Engineer: The target is glycerol dehydrogenase from Clostridium sp.: MAGTSRPCSGSEHMISHSIDYILGGRAPHGIQVALGTIISLMLYKEDYSVIIDIYKRLEISLPKLTREEFLRVMDYAPETRKGRYTIFDTIDDKKVYEDIYEELSHMGIF

The starting nanobody, numbered sequentially like the target: QVQLVESGGGLVQVGGSLRLSCVVSGSIDDLSVMGWYRQAPGKRREMVADIASEGNTRYAGSVKGRFTISRDNAKKTSYLQMNNVKPEDTGVYYCRLYGGSSYWGQGTQVTVSS

The predicted pose of the binder on its target:
């Protein structure tokens, strides 16, 4: 991904795998991982705007999920990769997923 | 209210077969994942298998090739077909529904005897 080298501890791939498992896949793997990276940065409370701006400039659409689809994908994502500490192990209140959905919906991603 | 009821547990001989069923009362949707977990005495509850509404399946390595999970969306039921059972398959089997919240059944005992 141009302009970033910060690792997301695998959560971006877990989100992509959950999309594949629950929804049957919604985009090519790299595009789903890009969405997963944006979501992961939001969970880490880091700047995700650069990635969104890159995809907008390239005119590459990220997969649109409904609120229900997103919440299910996020709820299941920790199940896709056991035995590793991830951002998911730090989440106490899943209301954070609703907040992320609202923000991405406001931005036109969803 | 969503409730899950397991059935089909019991005593089975090593090498034998057993089929577990889990019936969901209440609403179930096309985003749900139905699963089976098990817990042996003194061990943690572990995933055995799960199945997405679209038919994708996952299995624990210890049961691959021996157990088959399936679901009947019209009957709101998941099934765990246990073939070639081993002593280590003994435990309480719980069904689980990932449906916005996580719902669990009360469990059904499976005992593998030699």
């Amino acid at each position: 991904m141009a302009g970033t080298s910060r690792p997301c501890s695998g959560s971006e791939h877990m989100i992509s795998h959950s999309i594949d498992y629950i929804l049957g896949g919604r985009a090519p793997h790299g595009i789903q991982v890009a969405l997963g990276t944006i979501i992961s940065l939001m969970l880490y409370k880091e700047d995700y705007s650069v990635i969104i701006d890159i995809y907008k400039r390239l005119e590459i659409s990220l997969p649109k999920l409904t609120r229900e689809e997103f919440l299910r994908v996020m709820d299941y994502a920790p199940e896709t990769r056991k035995g590793r500490y991830t951002i998911f192990d730090t989440i106490d209140d899943k209301k954070v997923y609703e907040d992320i959905y609202e923000e991405l919906s406001h931005m036109g991603i969803f | 209210q969503v409730q899950l009821v397991e059935s089909g547990g019991g005593l089975v001989q090593v090498g034998g077969s057993l089929r577990l069923s889990c019936v969901v009362s209440g609403s179930i949707d096309d985003l749900s994942v139905m699963g089976w977990y098990r817990q042996a005495p003194g061990k943690r509850r572990e995933m055995v298998a799960d199945i997405a509404s679209e038919g994708n399946t996952r299995y624990a390595g210890s049961v691959k090739g021996r157990f088959t999970i399936s679901r009947d969306n019209a009957k709101k039921t998941s099934y765990l077909q246990m073939n070639n059972v081993k002593p280590e398959d003994t435990g309480v089997y719980y069904c689980r529904l990932y449906g916005g919240s996580s719902y669990w059944g009360q469990g059904t005992q499976v005992t593998v005897s030699s």

Analyst: Every structure and binding outcome here is a computed prediction, not a measurement.

Engineer: The first step is E54→Y and N56→P in CDR2, with G99→S in CDR3. E54 and G99 only graze the target, while N56 packs and hydrogen-bonds against target Y21. Is this likely to hurt?

Analyst: No, predicted binding stays about level, so the parent stays. P56 loses the side-chain hydrogen bond but keeps the backbone bond and packing. Y54 and S99 add little.

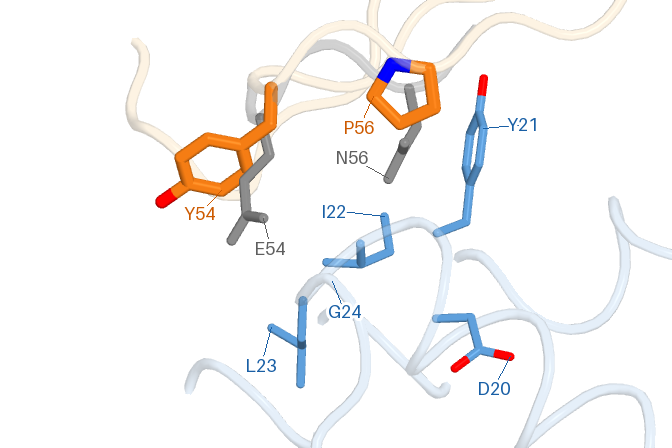
E54→Y and N56→P near target D20 to G24, with old side chains gray, new ones orange and target residues blue. Dashes in these pictures mark polar contacts in a single prediction; the text counts only contacts that most of the models share.

Engineer: What would you anticipate from E54→Y with R58→L in CDR2? R58 hydrogen-bonds to target Y21, Y76 and the E79 backbone.

Analyst: A predicted decline. Y54 packs on target I22, L23 and G24, and L58 on Y21 and Y76, but that probably cannot repay arginine's lost hydrogen bonds.

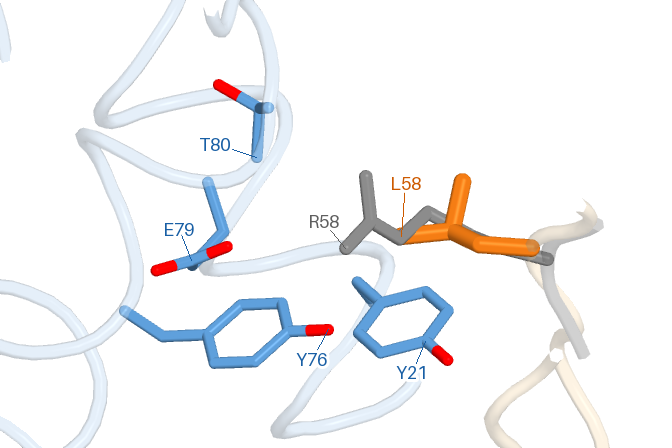
R58→L near target Y21, Y76 and E79.

Engineer: Are D29→Y in CDR1, N56→F and R96→T in CDR3 bad news? D29 and R96 form salt bridges with target R72 and E79, and N56 bonds to Y21.

Analyst: Yes, predicted binding suffers badly, with no reliable pose. Removing both salt bridges is a plausible cause.

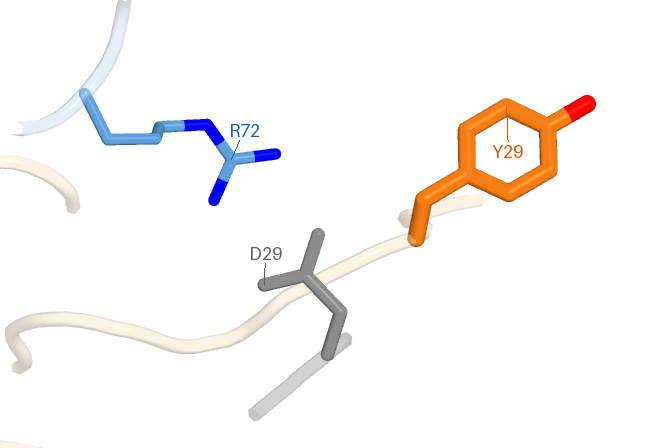
D29→Y overlaid on the parent's pose, near target R72.

Engineer: Would S32→E, D50→L and T57→V hurt? D50 in CDR2 hydrogen-bonds to target Y21 and Y76, while S32 brushes R72 and T57 brushes Y21.

Analyst: Yes, severely in the model, which finds no convincing placement. Leucine's side chain cannot accept hydrogen bonds from tyrosines, which may explain it.

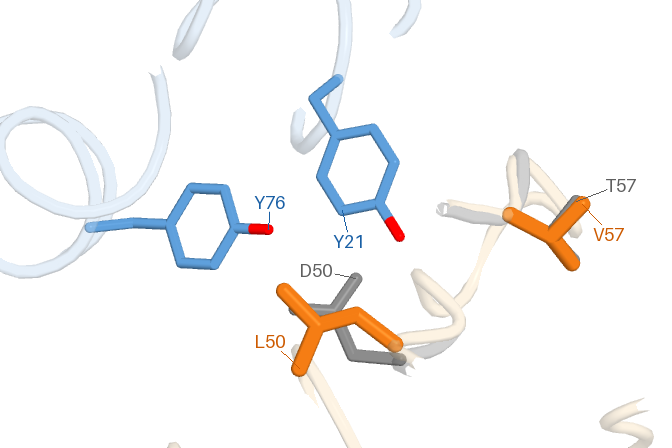
D50→L and T57→V overlaid on the parent's pose, near target Y21 and Y76.

Engineer: What do you expect from D50→F, R58→M and R96→K? D50 and R58 bond to both target tyrosines, and R96 pairs with E79.

Analyst: A steep predicted drop, with the pose uncertain. Lysine keeps the charge, so I suspect the loss of polar groups around the tyrosines.

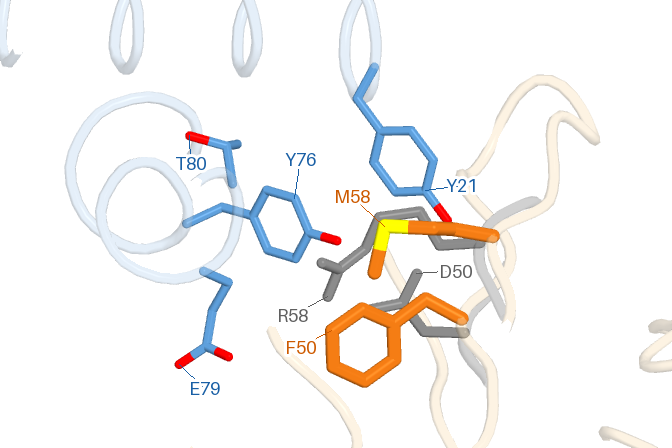
R58→M and D50→F overlaid on the parent's pose, near target Y21, Y76 and E79.

Engineer: Is it bad news to make V33→L, N56→K and Y98→M? V33 in CDR1 rests against target Y21, I22 and Y76, N56 bonds to Y21, and Y98 in CDR3 lies against Y76 and E79.

Analyst: Yes, the prediction is far worse. Reshaping three contacts may spoil the fit, but without a dependable pose I cannot single one out.

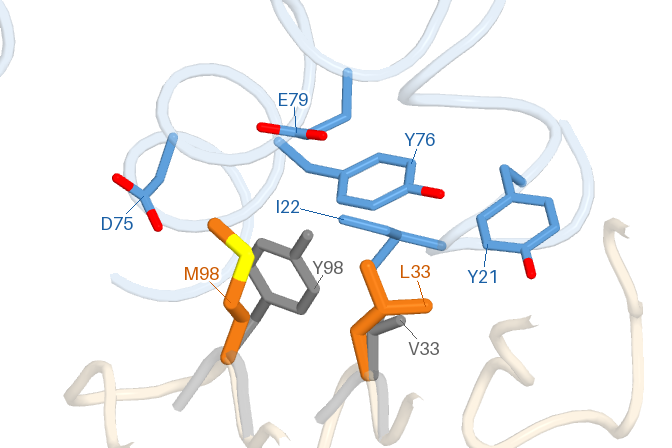
V33→L and Y98→M overlaid on the parent's pose, near target Y21, I22, Y76 and E79.

Engineer: Could D29→K, V33→P and R58→Q weaken the interaction? They replace the salt bridge to target R72, the packing on Y21, I22 and Y76, and arginine's hydrogen bonds.

Analyst: Yes, predicted binding falls sharply and no pose is trustworthy. Lysine may repel R72, and proline may distort the binder's backbone.

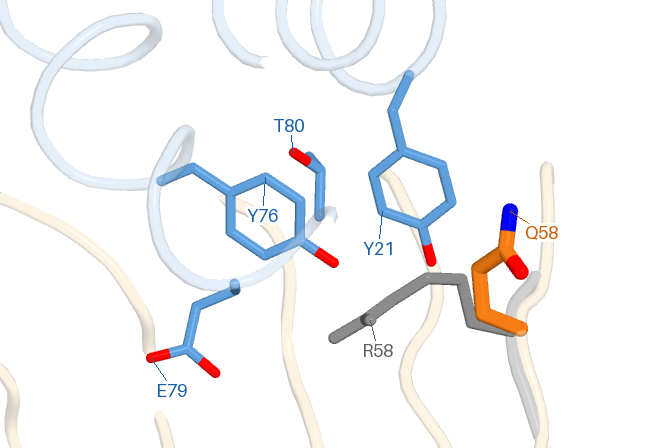
R58→Q overlaid on the parent's pose, near target Y21, Y76 and E79.

Engineer: What follows from A52→L, R58→I and Y98→I? A52 in CDR2 sits against target Y21, while R58 and Y98 both reach Y76 and E79.

Analyst: A large predicted loss, with no settled pose. Leucine could crowd Y21, and isoleucine lacks arginine's hydrogen-bond donors.

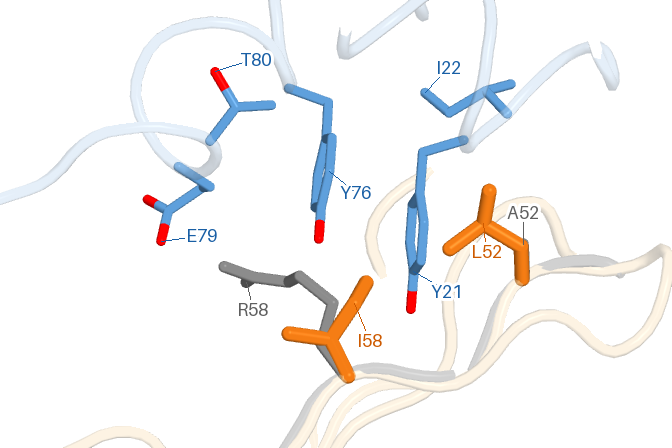
R58→I and A52→L overlaid on the parent's pose, near target Y21, Y76 and E79.

Engineer: Are E54→N and G99→N bad news? E54 skims target I22, L23 and G24, and G99 skims R72.

Analyst: No, predicted binding rises, making this the parent. N54 hydrogen-bonds to the backbone of target Y21 and I22, and N99's backbone bonds to R72. Binder N56 gains a bond to target D20, and binder Y98 one to D75, though Y37 loses its bond to target E79. A short amide probably suits the exposed backbone at this helix end, but the swaps share the credit.

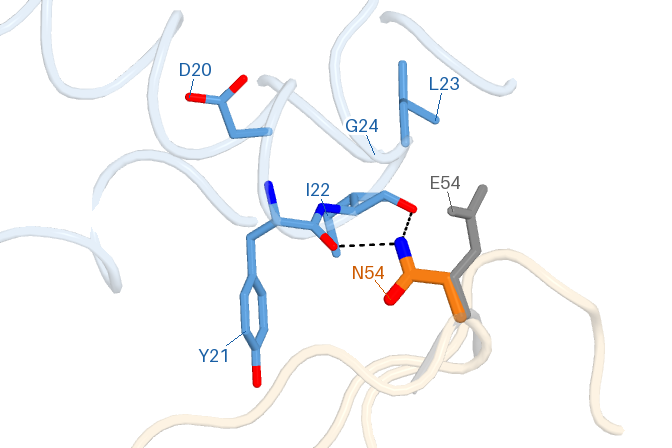
E54→N near target Y21 and I22.

Engineer: Are N56→D, R96→K and Y98→L likely to hurt? N56 now bonds to the backbone of target D20 and Y21, R96 pairs with E79, and Y98 bonds to D75.

Analyst: Yes, the computed loss is large. K96 keeps the salt bridge and L98 packs on target D75 and Y76, but the pose shifts and the side-chain bonds at binder positions 54 and 56 vanish. Aspartate cannot donate to backbone carbonyls, which may contribute.

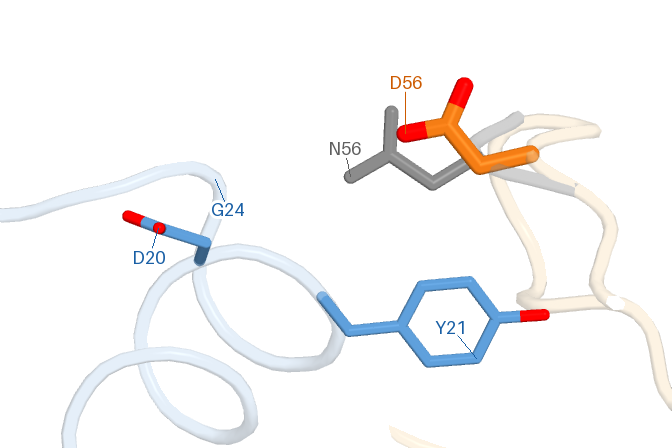
N56→D near target D20 and Y21.

Engineer: What would you anticipate from V33→I, T57→N and Y98→T? V33 touches target Y21 and Y76, T57 grazes Y21, and Y98 packs and bonds against D75.

Analyst: A predicted improvement, and all three swaps carry forward. I33 also reaches target I22, and binder R58 settles against Y76 and E79. N57 and T98 make only glancing contact, so the gain may come from snugger packing elsewhere.

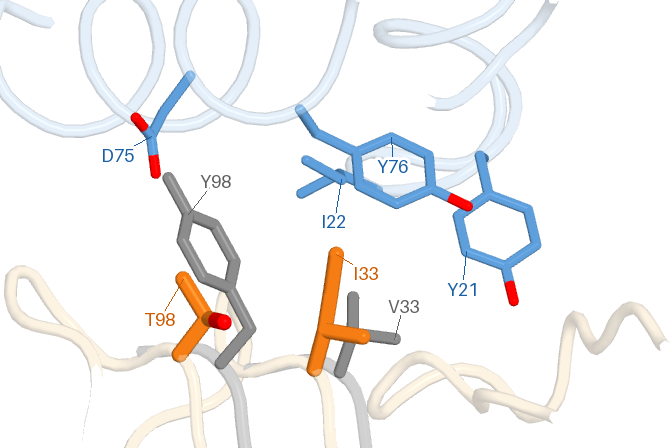
V33→I and Y98→T near target Y21, I22, D75 and Y76.

Engineer: Are D29→W, D30→V and T98→H bad news? D29 pairs with target R72, while D30 brushes I22 and T98 brushes D75.

Analyst: Yes, predicted binding suffers heavily, with no credible pose. Losing the R72 salt bridge is a suspect, as in the other swaps at 29.

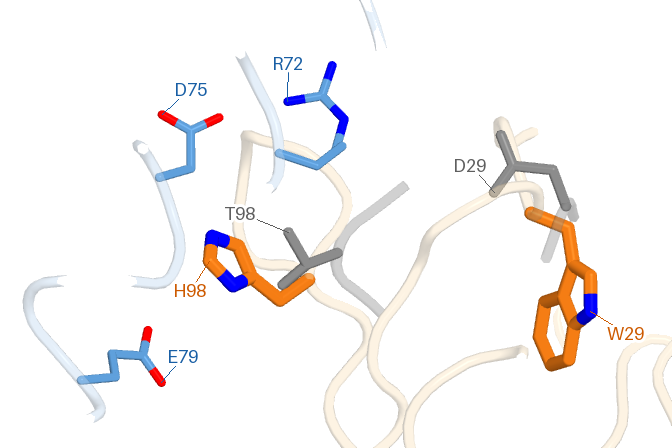
T98→H and D29→W overlaid on the parent's pose, near target R72, D75 and E79.

Engineer: Would I33→V, N54→G and N56→A hurt? I33 packs on target Y21, I22 and Y76, and the asparagines bond to the backbone from D20 to I22.

Analyst: Yes, binding likely weakens. V33 misses target I22, G54 makes no lasting contact, and A56 keeps only packing and its backbone bond to Y21. The missing amides are the likelier cause.

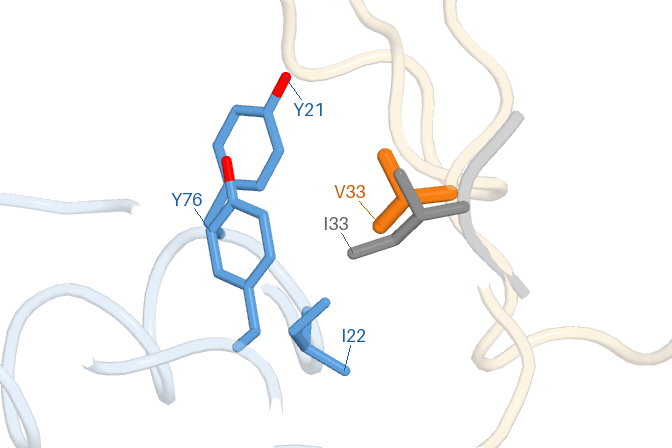
I33→V near target Y21, I22 and Y76.

Engineer: What about I33→V with T98→W and G100→A in CDR3? I33 has those same contacts, T98 grazes target D75, and G100 grazes E68 and R72.

Analyst: A predicted gain, and this becomes the parent. W98 lies against target Y76 and E79, V33 keeps all three contacts, and A100 only brushes R72. Framework Y37 regains its bond to target E79. Tryptophan's broad ring plausibly covers this helix face better, though it is not tested alone.

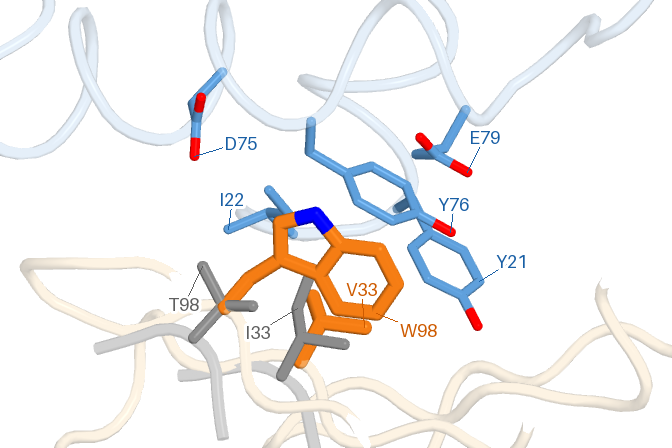
I33→V and T98→W near target Y21, I22, Y76 and E79.

Engineer: Are N56→A, W98→I and A100→V bad news? N56 bonds to target D20 and Y21, W98 covers Y76 and E79, and A100 brushes R72.

Analyst: Yes, predicted binding drops steeply. I98 reaches only target Y76, A56 loses the side-chain bonds, and V100 adds little. Those losses apparently outweigh a new bond from binder N99 to target R72.

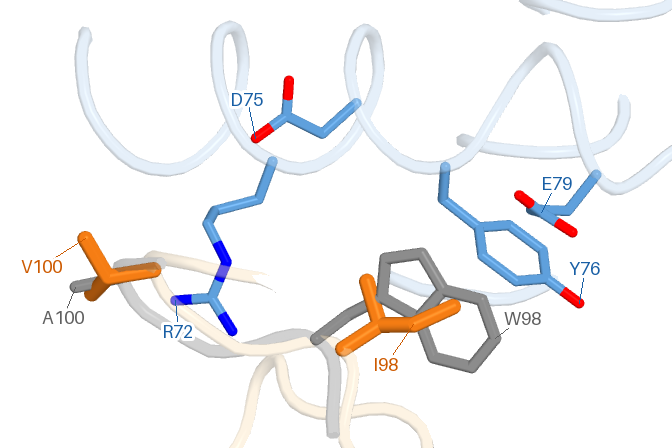
W98→I and A100→V near target R72, D75, Y76 and E79.

Engineer: Could S32→D, D50→E and N57→D hurt? D50 bonds and packs against both target tyrosines, while S32 skims R72 and N57 skims Y21.

Analyst: Yes, the prediction is much worse and the placement unreliable. Glutamate may be too long at 50, or the added negative charge may be unwelcome near the target's acidic residues.

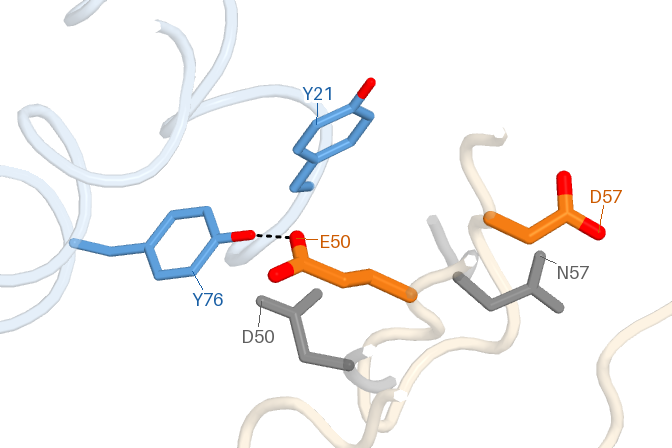
D50→E and N57→D near target Y21 and Y76.

Engineer: What do you expect from D50→W, I51→Y and N99→V? D50 holds the two target tyrosines, I51 grazes Y21, and N99's backbone bonds to R72.

Analyst: A large predicted decline, with no firm pose. Bulky rings probably crowd the space where aspartate makes its bonds.

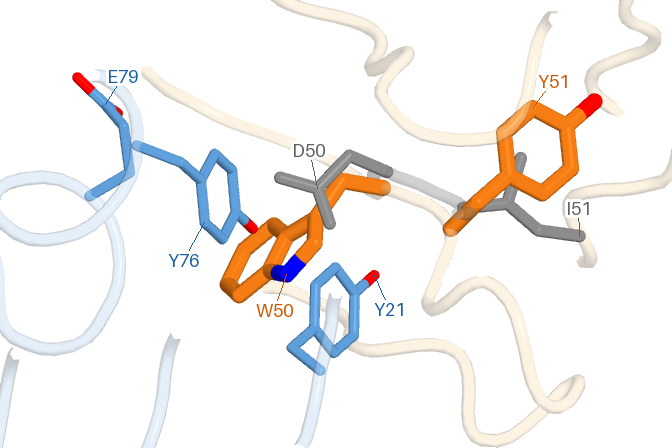
D50→W and I51→Y overlaid on the parent's pose, near target Y21, Y76 and E79.

Engineer: Which design comes out best?

Analyst: The one carrying E54→N, T57→N, Y98→W, G99→N and G100→A. It has a confident modelled interface and is predicted to bind far better than the start: QVQLVESGGGLVQVGGSLRLSCVVSGSIDDLSVMGWYRQAPGKRREMVADIASNGNNRYAGSVKGRFTISRDNAKKTSYLQMNNVKPEDTGVYYCRLWNASSYWGQGTQVTVSS

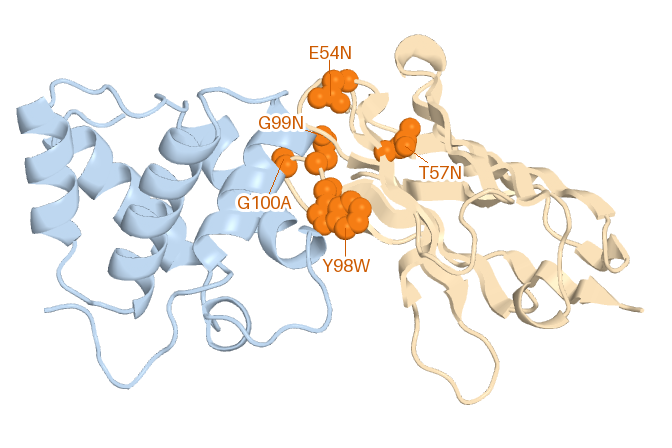
The final complex, with the target pale blue, the binder pale orange and side chains changed from the start as orange spheres.

Engineer: What does this target want from a binder?

Analyst: The predictions favor surrounding target Y21 and Y76 with hydrogen bonds from binder D50 and R58, and packing from valine or isoleucine at 33 and a small residue at 52. Asparagines at 54 and 56 suit the target backbone from D20 to I22. Binder D29 and R96 complement target R72 and E79, supported by L31 packing and hydrogen bonds from Y37 and the N99 backbone. Tryptophan at 98 features in the best design, though threonine also appears in an improved one.

The predictions argue against replacing D50 or R58, removing the acid at 29, or putting leucine, isoleucine or methionine at 98. All swaps come in groups, so these preferences for individual positions remain inferences.